The starting design is a nanobody (VHH) of 120 residues that sits mainly against the strands of a bacterial ester cyclase.

Target sequence: MSSNLEGNKALGRRFFAAIESGNFSVFDEIVTQDYDDHLAGQGRGREALKQYFAGLHSAFADLKLPISAIVAEGDQVAVLNAVRGTHKGDFAGVKATGREINTMAFRLYRIENGHLAEHWEVADFSTLMQQLQG

Starting nanobody: QVQLQESGGGLVQPGGSLRLSCAASGLISRLALYSWYRQAPGKERELVATTFVAADVEQYADSVKGRFTISRDNAKNTVSLQMNSLKPEDTAVYYCNLASILRGKLDQYWGQGTQVTVSS

Folding the sequences together gives this model.
Amino acid sequence: MSSNLEGNKALGRRFFAAIESGNFSVFDEIVTQDYDDHLAGQGRGREALKQYFAGLHSAFADLKLPISAIVAEGDQVAVLNAVRGTHKGDFAGVKATGREINTMAFRLYRIENGHLAEHWEVADFSTLMQQLQG
Amino acid sequence: QVQLQESGGGLVQPGGSLRLSCAASGLISRLALYSWYRQAPGKERELVATTFVAADVEQYADSVKGRFTISRDNAKNTVSLQMNSLKPEDTAVYYCNLASILRGKLDQYWGQGTQVTVSS
Repeated sequence: MSSNLEGNKALGRRFFAAIESGNFSVFDEIVTQDYDDHLAGQGRGREALKQYFAGLHSAFADLKLPISAIVAEGDQVAVLNAVRGTHKGDFAGVKATGREINTMAFRLYRIENGHLAEHWEVADFSTLMQQLQG
Repeated sequence: QVQLQESGGGLVQPGGSLRLSCAASGLISRLALYSWYRQAPGKERELVATTFVAADVEQYADSVKGRFTISRDNAKNTVSLQMNSLKPEDTAVYYCNLASILRGKLDQYWGQGTQVTVSS
């Protein structure tokens, strides 16, 4: 039980490191093929997830997702992370501004057979948009 | 089915202090996040401070760092926001938020808000 909880937290940390580094081939090892992301407008599956983060790296230079807290319980992992970067490309209809972003996101993952299988998110989108618009 | 009720708002002079409190009723997951948001007239709602139910981790908006402190009492299902060195720019309705998992689903719950007014 506790070793599964630590393993699930390690899986979450590995996922975030892969996002930050842009090494999305790691997703083939740790994300299910049919990954169920509950964000509106997101495509379903592992390949859609890769496309989403490739887009995020195109919009923000020096993308960082520092984890403030990671908690595991049962087959779920909750992550509180910041989202930091420099706005260098189009995002949400806003052309690059060069502004720095620093917002927060709360994320939940369900783990299935050592893989991230399902995701929910609460993000501070209003702060992000304020930072982009000045 | 969580309900949140804020209290502690009011009128205060610049440089003063207020303590907001939020009581949560209902089932609260250990994988849950308390947050305080605020909304000033004519502005979008913004995150002020946040903390986990299950861990002593706190995050603050840059505009309130060093002045505001979020805390929680899990035995009473409450979260508080100590606001020191208040400025007119802190004038807003303050909302308590809980992002919580119930039945394998992440939901958000909001209180009705409490007014904070900072004026000379």

Numbering runs sequentially along each chain and follows no antibody scheme. All structures and outcomes here come from computation, with no assay behind them.

The binder's Leu31 and Leu33 (CDR1) and Phe52 (CDR2) cover a hydrophobic patch that includes the target's Val71, Ala78, Leu80 and Phe106. In CDR3, Leu106 rests on the target's Trp120, Glu121 and Val122, while framework Arg45 and Leu47 reach toward a neighboring helix and loop. Each design mutates the binder and is compared with the baseline, the best design so far.

## Design 1: L33F

Per the model, L33F probably lowers affinity for the target. The new CDR1 ring touches the same target residues as leucine, Leu80 and Phe106, but the binder's Leu31, Phe52 and Leu106 each lose a contact. The extra bulk seems to disturb its neighbors without reaching anything new.

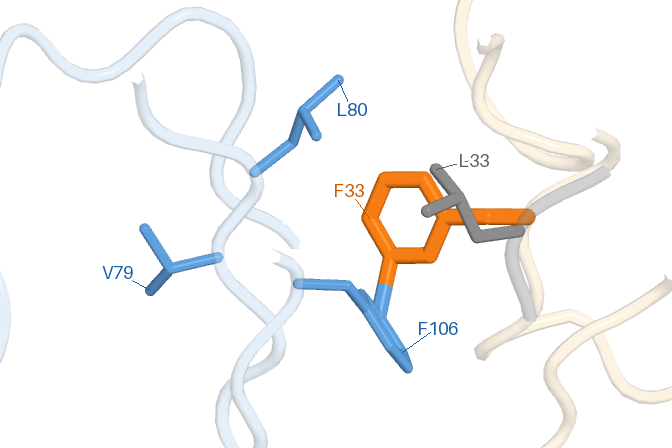
L33F beside the target's Leu80 and Phe106, with the old side chain gray, the new one orange and target residues blue. The close-ups each come from a single predicted structure, whose polar contacts are dashed; the text follows the consensus of the predictions, so the two can differ.

## Design 2: G104E

Against the baseline, G104E likely ties on predicted binding. This CDR3 glycine only grazes the target's Trp120, whereas glutamate makes a backbone hydrogen bond to it. The bond brings no evident benefit, so glycine stays.

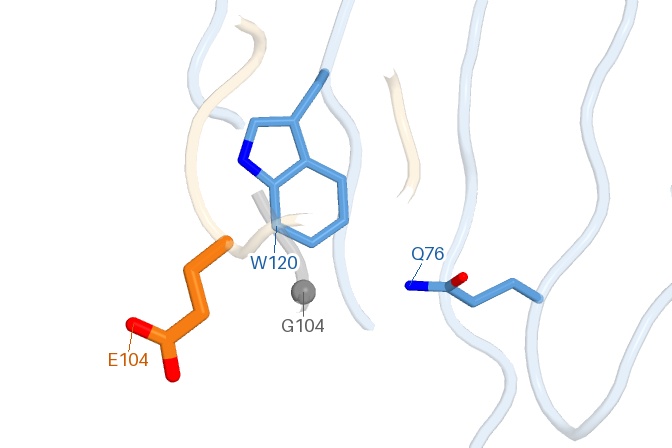
G104E with the target's Gln76 and Trp120.

## Design 3: F52Y

When F52Y is applied, the predicted grip on the target weakens sharply. Phe52 lies among the target's Ala69, Val71, Ala78, Leu80 and Phe106; with tyrosine, the model cannot place the binder reliably. A plausible reason is that the added hydroxyl finds neither room nor a partner among these nonpolar side chains.

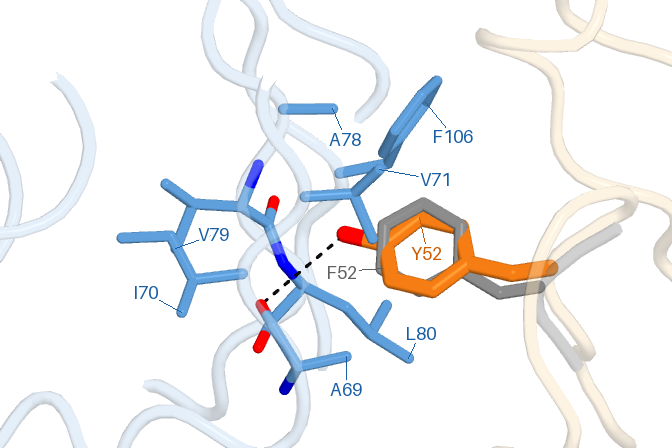
F52Y amid the target's Ala69, Val71, Ala78, Leu80 and Phe106.

## Design 4: I28D

Put simply, I28D is predicted to make this binder stick more tightly, and it enters the baseline. Neither residue at this CDR1 position keeps a contact with the target, so the effect looks indirect. The binder's Arg30 gains a salt bridge to the target's Glu73 and its Ala99 reaches Val122, although Leu31 and Val57 each give up a contact. Aspartate may suit an exposed spot and alter how the loop lies.

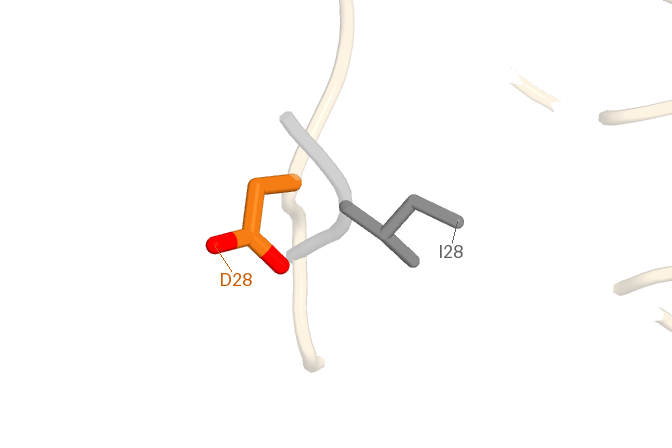
I28D, with no target residue near enough to draw.

## Design 5: V57T

The model suggests that V57T reduces affinity. Valine in CDR2 leans on the target's Ala69, while threonine meets Leu80 instead. The two have similar shapes, so the cost may lie in bringing a hydroxyl to the edge of the hydrophobic patch.

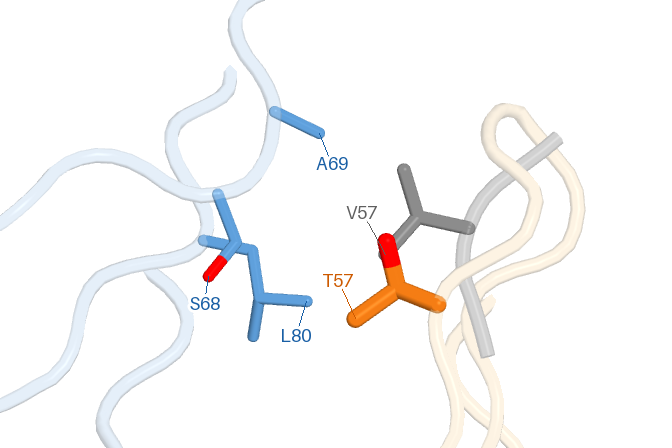
V57T near the target's Ser68, Ala69 and Leu80.

## Design 6: A99S

Compared with the baseline, A99S likely loses on computed binding. Alanine, at the base of CDR3, touches the target's Phe106 and Val122, and serine keeps only Phe106. Again, a hydroxyl appears poorly suited to nonpolar surroundings.

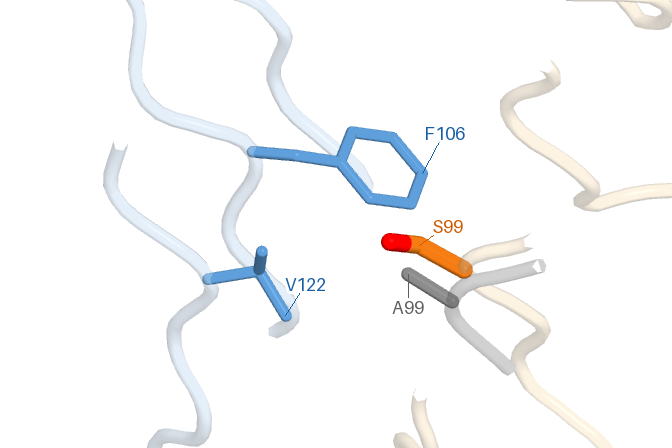
A99S with the target's Phe106 and Val122.

## Design 7: A32S, L33F and G104Y

With A32S, L33F and G104Y applied together, predicted binding becomes much weaker. Binder position 32 stays clear of the target. Phe33 trades the target's Leu80 and Met104 for Ala78, and Tyr104 lies against Arg110, where glycine skimmed Trp120. The binder's Leu31, Ala99 and Leu106 also lose hydrophobic contacts. L33F was unfavorable alone and may contribute, but the loss cannot be divided among the three.

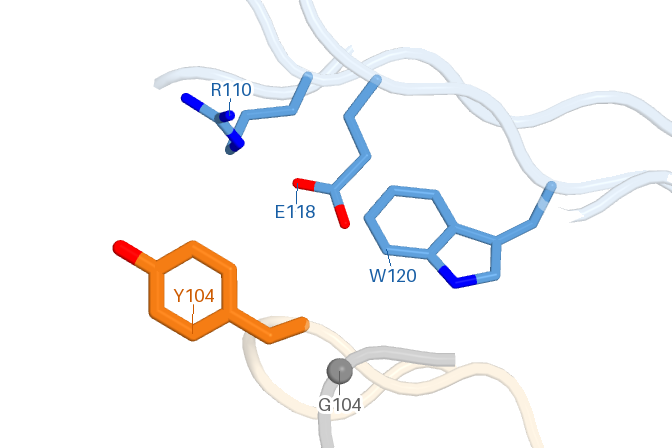
G104Y with the target's Arg110, Glu118 and Trp120.

## Design 8: L31N

In short, L31N is expected to leave the binder sticking about as well as before. Leucine covers the target's Val71, Glu73 and Ala78, whereas asparagine hydrogen bonds to Glu73. The binder's Gly104 gains a backbone bond to Gln76, but Arg30 loses its salt bridge and Ala54 leaves Val71. Gains and losses seem to cancel at this partly polar rim, and leucine is retained.

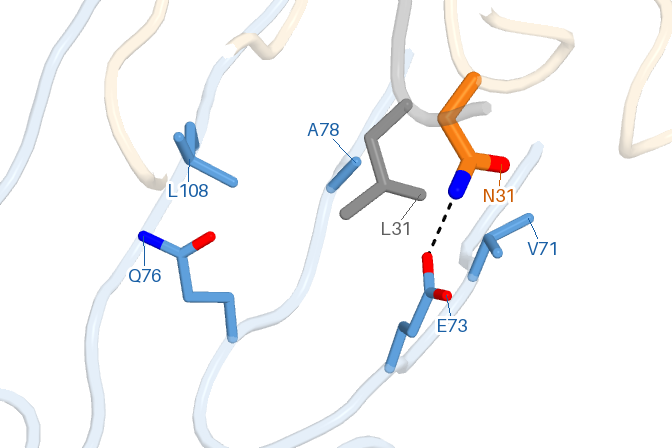
L31N with the target's Val71, Glu73 and Ala78.

## Design 9: Q59R, S100T and L102Y

According to the model, Q59R, S100T and L102Y together probably boost affinity, and all three join the baseline. In CDR2, Gln59 hydrogen bonds to the target's Ser68. The longer arginine instead bonds to the backbone of Asn102 and Thr103 and lies along Thr103 and Met104. Binder positions 100 and 102, in CDR3, make no lasting contact before or after.

Elsewhere, the binder's Val57 reaches Leu80, Gly104 bonds to Gln76 and Leu106 meets Arg107, while some contacts with the target's Val71 and Glu73 disappear. Arginine offers the most visible explanation, but it is not tested alone.

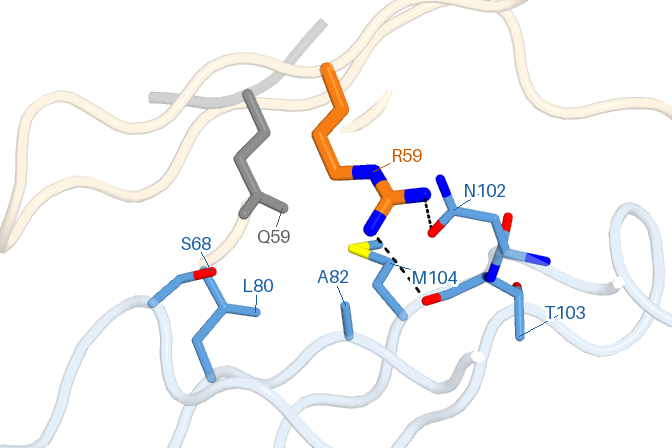
Q59R with the target's Ser68, Asn102, Thr103 and Met104.

## Design 10: R59Q, A99V and D107Y

Set against the baseline, the combination of R59Q, A99V and D107Y is predicted to bind less well. Glutamine returns to the target's Ser68, giving up arginine's backbone bonds. Val99 adds the target's Phe106 to alanine's contact with Val122, and Tyr107 loses the faint touch that aspartate had there. This fits a useful role for Arg59, though either CDR3 mutation could also be responsible.

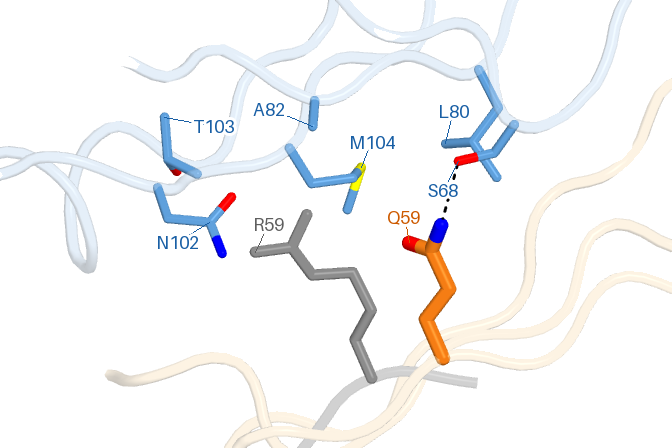
R59Q with the target's Ser68, Asn102, Thr103 and Met104.

## Design 11: L106D

When L106D is introduced, the modelled interaction weakens greatly. The binder's Leu106 now spans the target's Phe106, Arg107, Leu108, Trp120, Glu121 and Val122. Aspartate holds none of them, and the binder shifts position. A short, charged side chain is presumably a poor match for this largely hydrophobic surface.

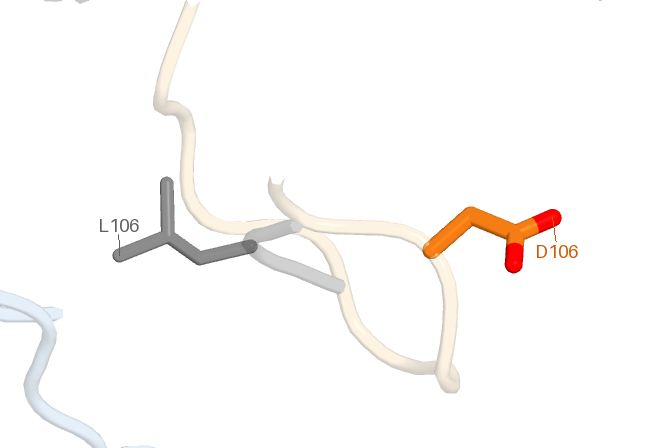
L106D, with the old binder laid onto the new pose and no target residue close enough to draw.

## Design 12: L106F

Simply put, L106F is predicted to leave the binder's hold about the same. Phenylalanine keeps the target's Leu108, Trp120 and Val122, though not leucine's other partners. CDR1 gains contacts with the target's Glu73 and Gln76, while the binder's Thr50, Phe52 and Ala99 lose some packing. Another large hydrophobe apparently serves here, but the baseline keeps leucine.

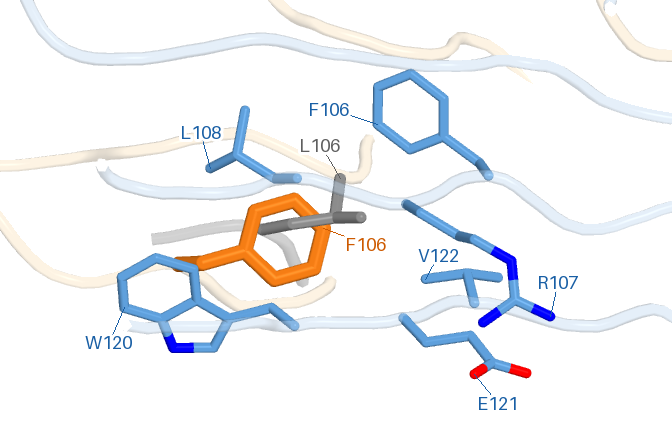
L106F with the target's Leu108, Trp120 and Val122.

## Design 13: L106S

By the model's estimate, L106S probably lowers affinity a great deal. Of leucine's partners, serine retains only the target's Trp120. The pose moves, and the binder's Gly104 and Lys105 lose their holds on Gln76 and Trp120. Since serine is neutral, charge is not needed for a loss at this position.

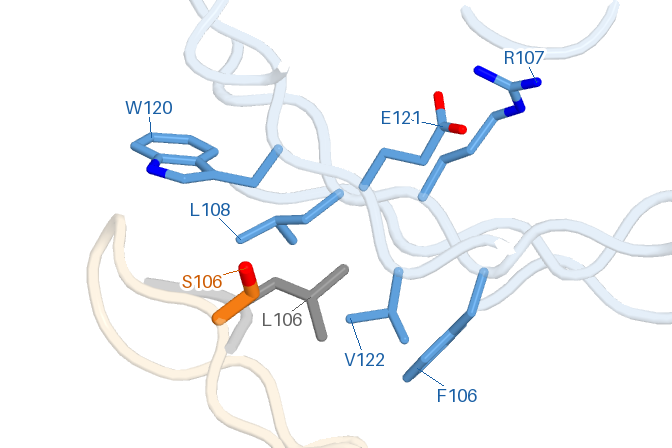
L106S with the target's Phe106, Leu108, Trp120 and Val122.

## Design 14: L106A

Relative to the baseline, L106A is expected to lose heavily on binding. Alanine touches the target's Leu108 and Trp120 but misses the rest of leucine's footprint, including Val122. Being nonpolar is apparently not enough: taken together, the variants suggest that this position needs hydrophobic bulk.

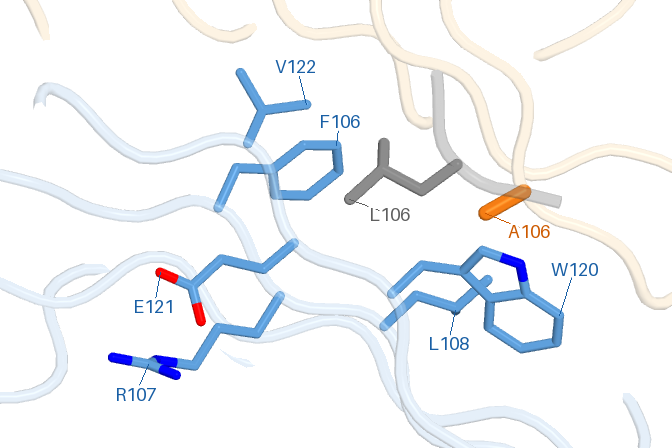
L106A with the target's Leu108, Trp120 and Val122.

## Design 15: A55G

Once A55G is applied, predicted binding strengthens, and the mutation is kept. Alanine in CDR2 just brushes the target's Ala69, and glycine makes no steady contact. The binder's Arg59, however, now also rests against Asn102. Glycine may let the loop settle more comfortably, although the contacts alone do not establish why it helps.

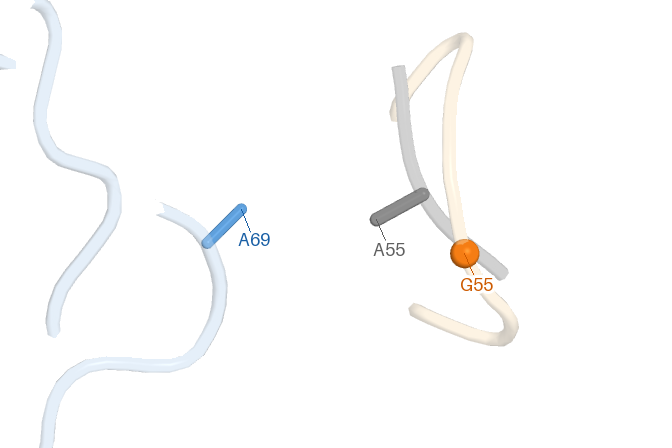
A55G beside the target's Ala69.

## What the target asks of a binder

The best design overall carries I28D, A55G, Q59R, S100T and L102Y. It is predicted to bind far better than the start, with a confidently modelled interface.

Final nanobody: QVQLQESGGGLVQPGGSLRLSCAASGLDSRLALYSWYRQAPGKERELVATTFVAGDVERYADSVKGRFTISRDNAKNTVSLQMNSLKPEDTAVYYCNLATIYRGKLDQYWGQGTQVTVSS

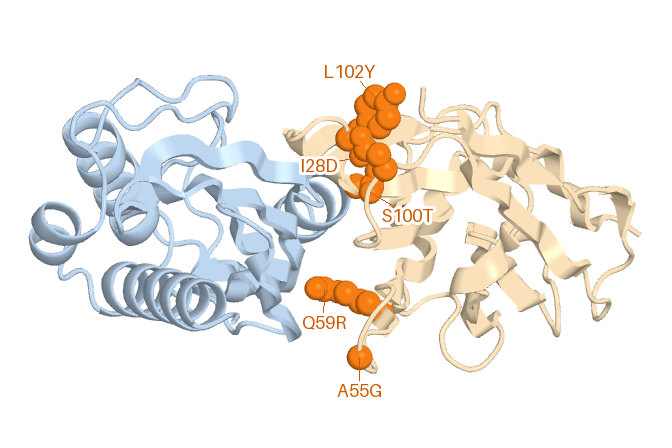
The final complex, with the target pale blue, the binder pale orange and side chains that differ from the start as orange spheres.

The predictions favor a closely fitted hydrophobic core. Binder position 106 needs a large nonpolar side chain, leucine or phenylalanine, over the target's Leu108, Trp120 and Val122. The binder's Phe52 and Leu33 cover the target's Leu80 and Phe106, supported by nonpolar Val57 and Ala99.

Around this core, the predictions favor aspartate at binder position 28 and glycine at 55, both apparently acting indirectly. Arg59, bonded to the target's Asn102, also looks useful, though its gain comes together with Thr100 and Tyr102. Binder position 31 tolerates asparagine, and 104 tolerates glutamate.

The changes to avoid, on these predictions, are an added hydroxyl at binder positions 52, 57 or 99, phenylalanine at 33, and a small or short, charged side chain at 106.